Swaps in a minibinder against a glycosyltransferase

The target is D-inositol-3-phosphate glycosyltransferase from Sulfuracidifex tepidarius.

Target sequence: MAEIYRASKVFLYTSKLEAFPLPPLEAMASGTAVVSTDNIGIREYGLHRYNCLLDTQHNEINLSRYTLELLNNEDFRLKLVRNGLSTVQKYSWNVIVENWMKMLEEITNDFNKNIRI

Starting binder: SKESLKARKKIIKQQRKGILEALRMANELLKEISSSGGSPELEKKARALIKEIEEGLKDQKAMEEAIDEKLAQ

Computed backbone of the complex, before any changes:
């Protein structure tokens, strides 16, 4: 189950199973630093220590430590915020459209298999 | 800042072109499936995809409207 925690400076996202999680991307768009569990979905746009902090060990203690790190290091937090804003501009809708194009291809392939002469 | 909002709006408009192309292709595919005497299962999949793309377009337009409101302030 995804849990969302929002402070004025840090957004915490604890979902373990997501194909493309929108809440962390929306937090980046709002200028909020992101701490999240590492999952395949967030790796589509998230890069540890570049635009977010990712907990690869799925350990709540690490999530708390990362949150404290960002609260105690303003320069590092603002660097992640700046990079997150750049990330939002590049990835969200392009990836969604690419997924739609893959679904179209699958339907087209199934249709072509069903065509009989 | 207003310059950041304007830049985000330009990106939204560029990305909309990809959404609209996906929608065009999905509608064309549904038309082909239906005219061939169609598989009801494939028609259902194509219609579901069209609905998903249309909801995405609606969401993107709502985001642009929110940006326009902030720019007017």
């Amino acid at each position: 189950m995804a849990e969302i925690y929002r402070a004025s400076k840090v957004f915490l996202y604890t979902s373990k199973l997501e194909a493309f999680p929108l809440p962390p991307l929306e937090a980046m768009a709002s200028g909020t630093a992101v701490v999240s569990t590492d999952n395949i979905g967030i790796r589509e746009y998230g890069l540890h220590r570049y635009n977010c902090l990712l907990d690869t060990q799925h350990n709540e203690i690490n999530l708390s430590r990362y949150t404290l790190e960002l609260l105690n290091n303003e320069d590092f937090r603002l660097k992640l915020v700046r990079n997150g804003l750049s990330t939002v501009q590049k990835y969200s809708w392009n990836v969604i459209v690419e997924n739609w194009m893959k679904m179209l291809e699958e339907i087209t392939n199934d249709f072509n298999k069903n065509i009989r002469i | 800042s207003k310059e950041s909002l304007k830049a985000r709006k330009k990106i939204i408009k560029q990305q909309r072109k990809g959404i609209l192309e996906a929608l065009r292709m999905a509608n064309e595919l549904l038309k082909e499936i239906s005219s061939s005497g169609g598989s009801p299962e494939l028609e259902k999949k194509a219609r579901a995809l069209i609905k998903e793309i249309e909801e995405g377009l609606k969401d993107q337009k709502a985001m642009e409207e929110a940006i326009d409101e902030k720019l007017a302030q």

Nothing here was measured: every structure and every effect on binding is a computed prediction.

1. Problem: With A46G, is the binder predicted to become less sticky toward the target? Solution: No, about equally sticky. Position 46, in the binder's second helix, only grazes target I107 as either alanine or glycine, so the lost methyl group probably contributes little. The starting design stays.

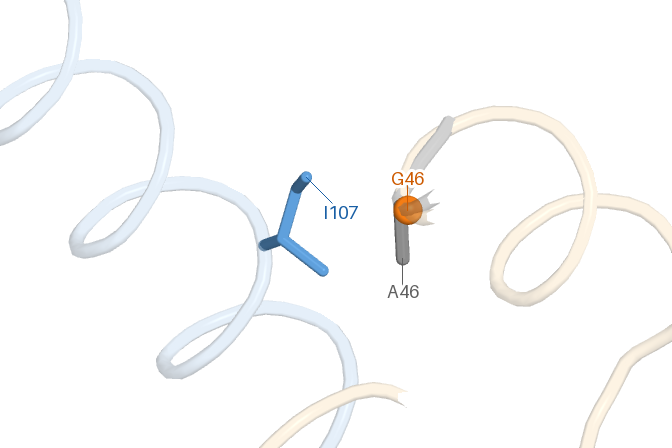
A46G beside target I107, with the old side chain gray, the new one orange and target residues blue. Here and below, any dashes link polar atoms that lie close in one sampled model; the text follows the consensus of the predictions, so the two can differ.

2. Problem: How would you describe the predicted impact of L49K/I53V on binding? Solution: Negative, and the swaps are dropped. In the second helix, L49 lies against target W100, M103 and L104, and I53 against W100. The variant has no reliable docked arrangement. A charged lysine plausibly suits this oily patch poorly, though the smaller valine may share the blame.

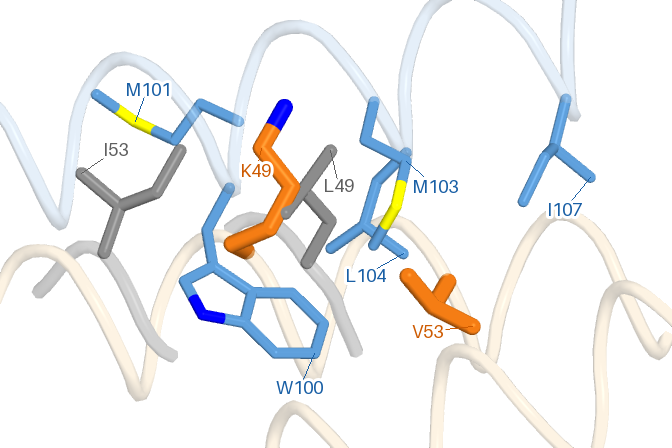
L49K/I53V with target W100, M103 and L104.

3. Problem: After Q15D, does predicted binding go down? Solution: No, it goes up, and this variant becomes the best design so far. Position 15, in the first helix, rests against target W93 both before and after. The new side chain is shorter and negatively charged, but the unchanged contact does not explain the gain.

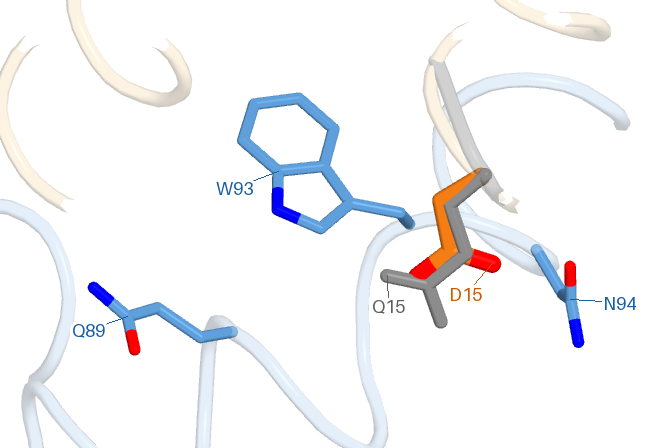
Q15D near target Q89, W93 and N94.

4. Problem: Predict the effect of A46G/I53A on complex formation. Solution: It is predicted to be strongly disfavoured, with no dependable binding position, so neither swap is kept. A46G alone made little difference earlier, which casts suspicion on I53A. Alanine is probably too small to cover target W100 as isoleucine does.

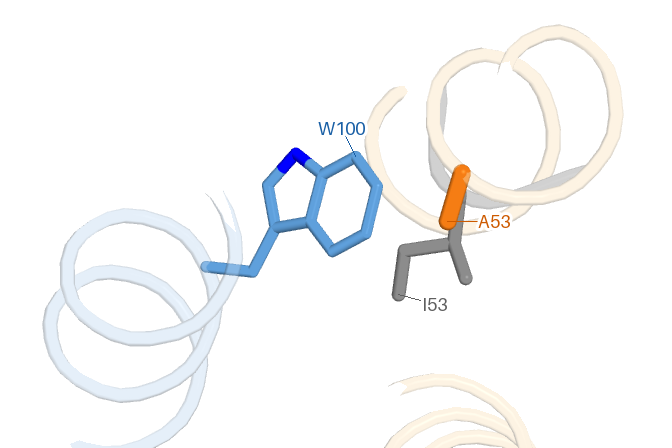
I53A beside target W100.

5. Problem: Is the L29Y variant expected to be less sticky? Solution: Yes, far less, and it is discarded. L29, in the first helix, sits against target I107, whereas the tyrosine variant cannot be placed on the target with confidence. A bulky ring with a polar tip may not fit where the leucine does.

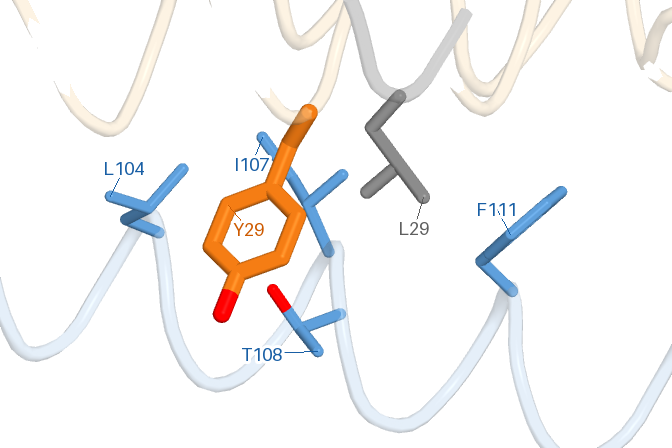
L29Y with target L104, I107, T108 and F111.

6. Problem: What impact is S39P likely to have on binding? Solution: Negligible, most likely. In the loop between the binder's helices, serine only brushes target N114, while proline settles against it. The closer contact brings no clear predicted benefit, and serine stays.

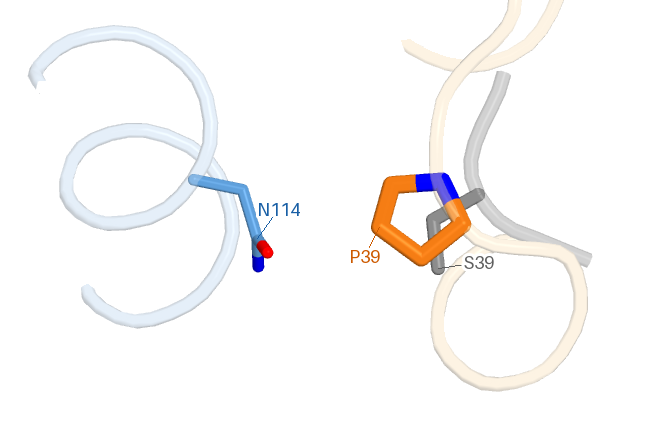
S39P beside target N114.

7. Problem: Does modelled binding fall after Q60N? Solution: No, it rises, and the swap is carried forward. Both amides, in the second helix, lie against target W93, but with asparagine the binder shifts and its D59 also meets that ring. The shorter side chain may let the helix sit more snugly.

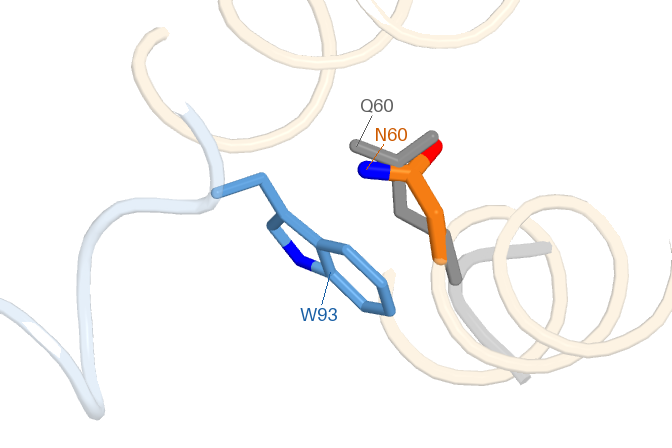
Q60N beside target W93.

8. Problem: Predict how E3M/D15F affects complex formation. Solution: It is predicted to be disfavoured, so both swaps are dropped. Position 3, early in the first helix, has no lasting target contact either way. In the best design so far, D15 touches target W93 and hydrogen-bonds to its backbone. Phenylalanine touches W93 and N94 but cannot make that bond, and binder D59 loses W93 too. These losses may explain the decline, although D15F is not tried alone.

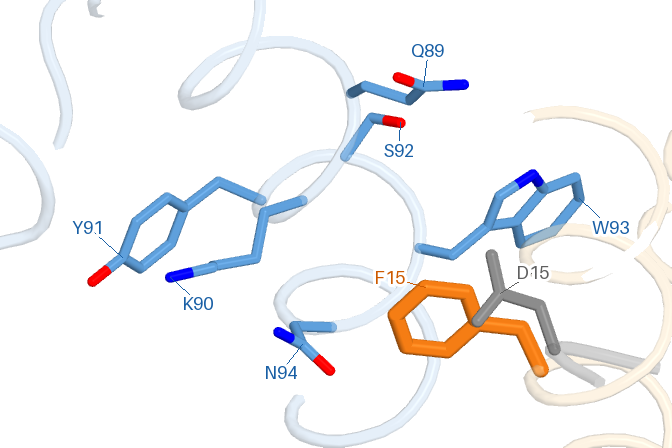
D15F near target S92, W93 and N94.

9. Problem: Does K45R make the binder less sticky in the prediction? Solution: No, about equally sticky. Arginine keeps this second-helix position against target I107 and adds a salt bridge with target D110. Such pairs often gain little because water competes for both charges, which may be the case here. Lysine stays.

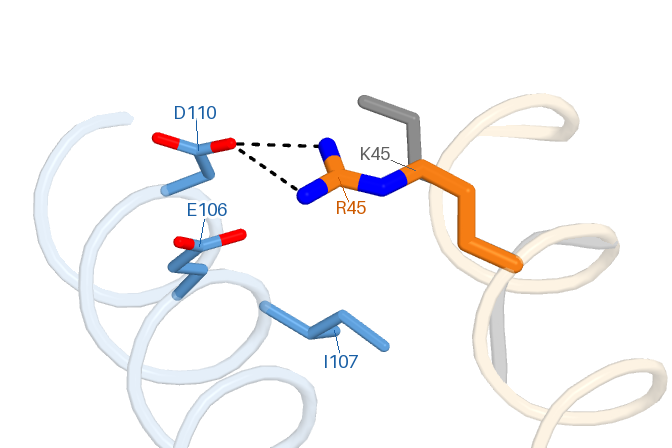
K45R with target E106, I107 and D110.

10. Problem: How would you describe the expected impact of E32I/K45R? Solution: Strongly negative, with no trustworthy docked structure, and the variant is set aside. K45R alone was neutral on this same design, which points to E32I or the combination. E32, in the first helix, lies against target F111. Its long, flexible side chain may fit there in a way that branched isoleucine cannot, despite isoleucine being oilier.

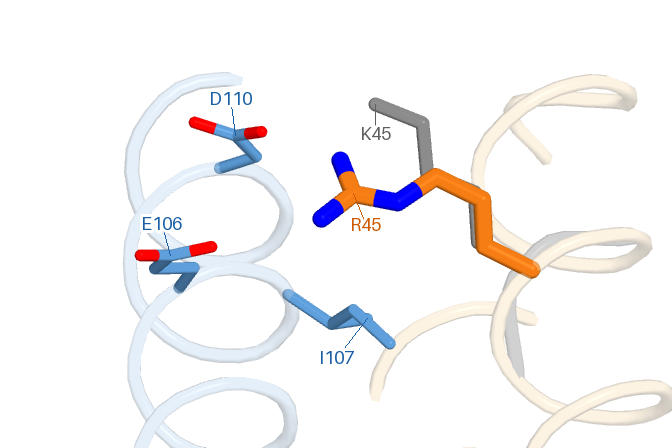
K45R with target E106, I107 and D110.

11. Problem: After E55Q, is binding predicted to go down? Solution: No, it stays about level. Neither residue at this second-helix position makes a persistent target contact, so removing the charge has little to act on. The best design so far keeps E55.

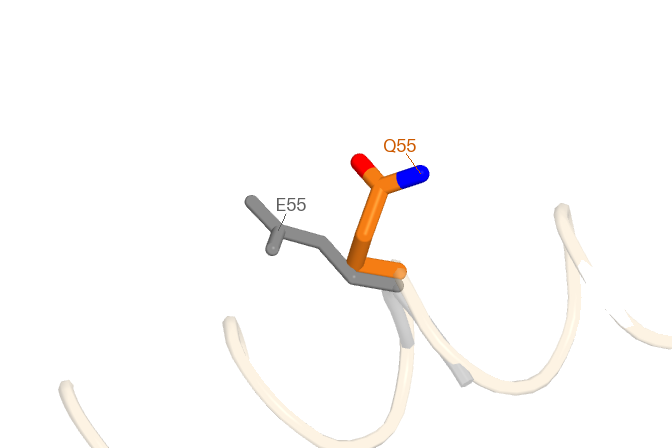
E55Q, with no target residue near enough to be drawn.

12. Problem: Predict the effect of G38V/E52S on complex formation. Solution: It is predicted to be favoured, and both swaps are kept. In the loop, valine reaches target F111 and I115, where glycine had no regular contact. In the second helix, serine preserves glutamate's hydrogen bond to target W100 with a shorter, uncharged side chain. The binder also shifts, bringing its L29 against target L104. This variant cannot separate the two swaps' contributions.

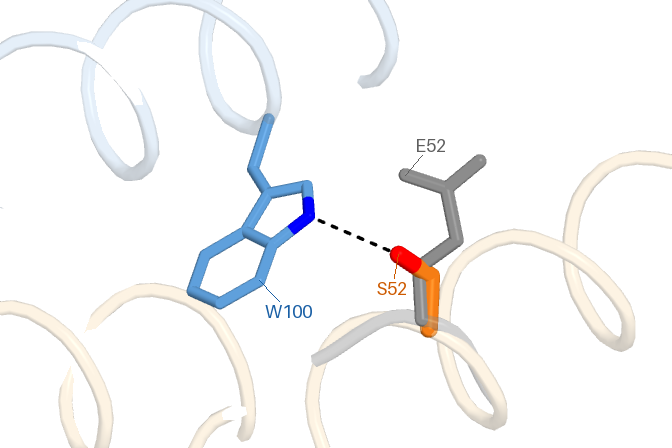
E52S beside target W100.

13. Problem: Is the binder expected to be less sticky with D59M/M63Q? Solution: No, stickier, and this becomes the best design so far. Both positions lie late in the second helix. D59 touches only target W93, while methionine also reaches L22 and E26, with no negative charge to oppose the latter. Position 63 gives up target F20 to rest on W93 and hydrogen-bond to it. Binder E55 now touches target L22 and bonds to its backbone, but comes near the like-charged target E18. Either swap, or both, could account for the gain.

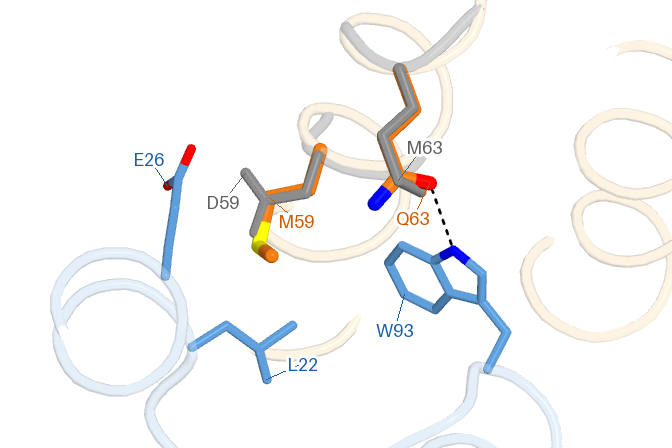
D59M/M63Q with target L22, E26 and W93.

14. Problem: What is the likely impact of V38A on binding? Solution: Negligible, most likely. Valine now touches target F111, and alanine loses that contact at no clear cost. This suggests that the loop contact is dispensable here, and that the earlier paired gain may owe more to E52S. V38 stays.

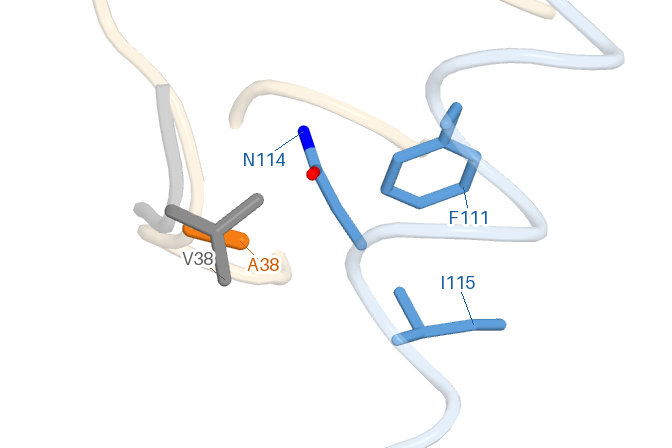
V38A near target F111, N114 and I115.

15. Problem: Does predicted binding drop after L29V/L42D? Solution: No, it holds about level, and the swaps are not adopted. Valine keeps target L104 but loses I107. D42, early in the second helix, retains leucine's contacts with target D110 and F111 and hydrogen-bonds to N114 and the F111 backbone, but puts its charge beside that of D110. Elsewhere, binder A26 meets target L104, binder S39 meets F111 and binder K45 pairs with D110, while binder E55 loses target L22. Gains and losses plausibly cancel.

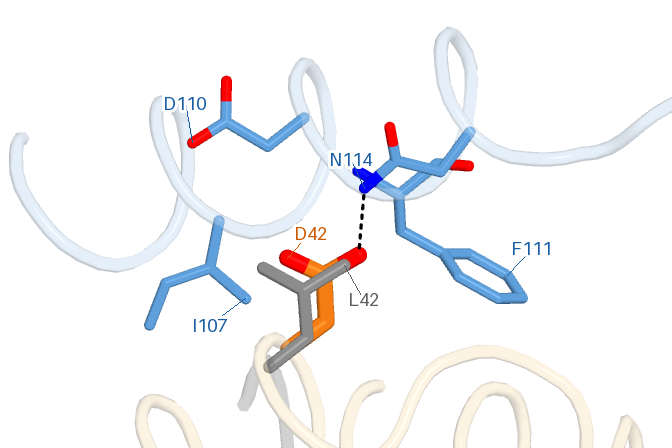
L42D with target D110, F111 and N114.

16. Problem: Predict what M25F/I53T does to complex formation. Solution: It is predicted to be essentially unaffected, so the best design so far stands. In the first helix, phenylalanine keeps methionine's contact with target M101 and adds L104, which binder L29 loses. Threonine still lies against target W100, now joined by binder A22. Its branched shape may preserve enough of isoleucine's packing, at least alongside F25.

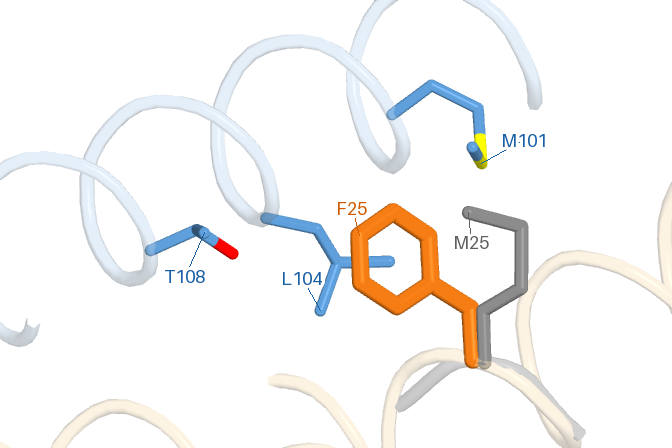
M25F with target M101, L104 and T108.

17. Problem: With E55Q on the present design, is the binder predicted to be less sticky? Solution: No, stickier, and the swap is kept. E55 now touches target L22 and P23, close to the negative E18. Glutamine removes that like-charge pairing, keeps P23 and the hydrogen bond to the L22 backbone, and adds a bond to target Y13. Binder A48 also meets target A19. The swap that was neutral in variant 11 probably helps now because the position has entered the interface.

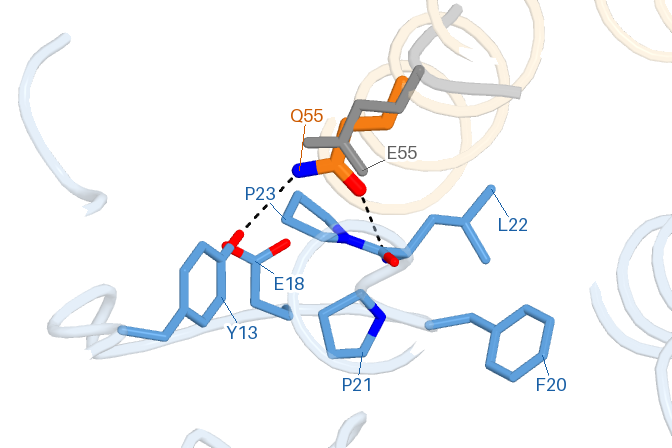
E55Q with target Y13, E18, L22 and P23.

The best design overall carries Q15D/G38V/E52S/E55Q/D59M/Q60N/M63Q. It is predicted to bind far better than the starting binder, with a confidently modelled interface.

Final binder: SKESLKARKKIIKQDRKGILEALRMANELLKEISSSGVSPELEKKARALIKSIEQGLKMNKAQEEAIDEKLAQ

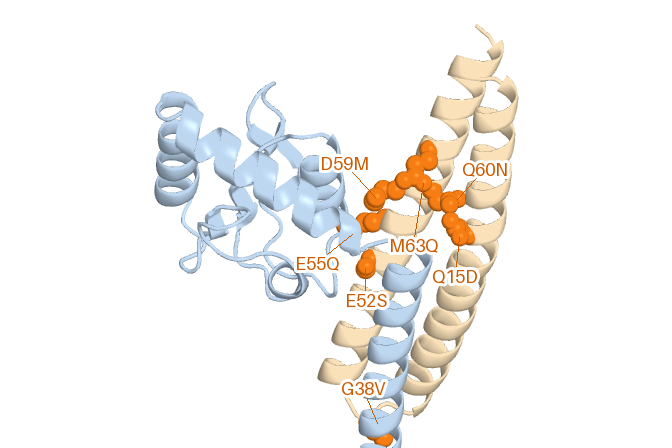
The final complex, with the target pale blue, the binder pale orange and side chains that differ from the start as orange spheres.

The predictions favor a binder that covers the target's hydrophobic helical face, from W93 through W100, M101, L104 and I107 to F111. Binder I19, M25, L29, I33, L49 and I53 supply nonpolar packing, and size seems to matter: V29 and T53 are tolerated in paired swaps, whereas variants containing Y29, A53 or K49 with V53 fare worse.

Around target W93, the predictions favor polar side chains at binder positions 15, 60 and 63 (aspartate, asparagine and glutamine), with methionine at 59 reaching toward target L22. Uncharged hydrogen-bonding groups suit the neighbouring surface: binder S52 bonds to target W100 and the F20 backbone, and binder Q55 to target Y13 and the L22 backbone. Near target E18, which forms a salt bridge with binder K51, a negative charge at 55 is best avoided. Phenylalanine at 15 and isoleucine at 32 also look unwise, though each is seen only in a pair, while extra contacts from binder positions 38, 39 and 45 bring little predicted benefit.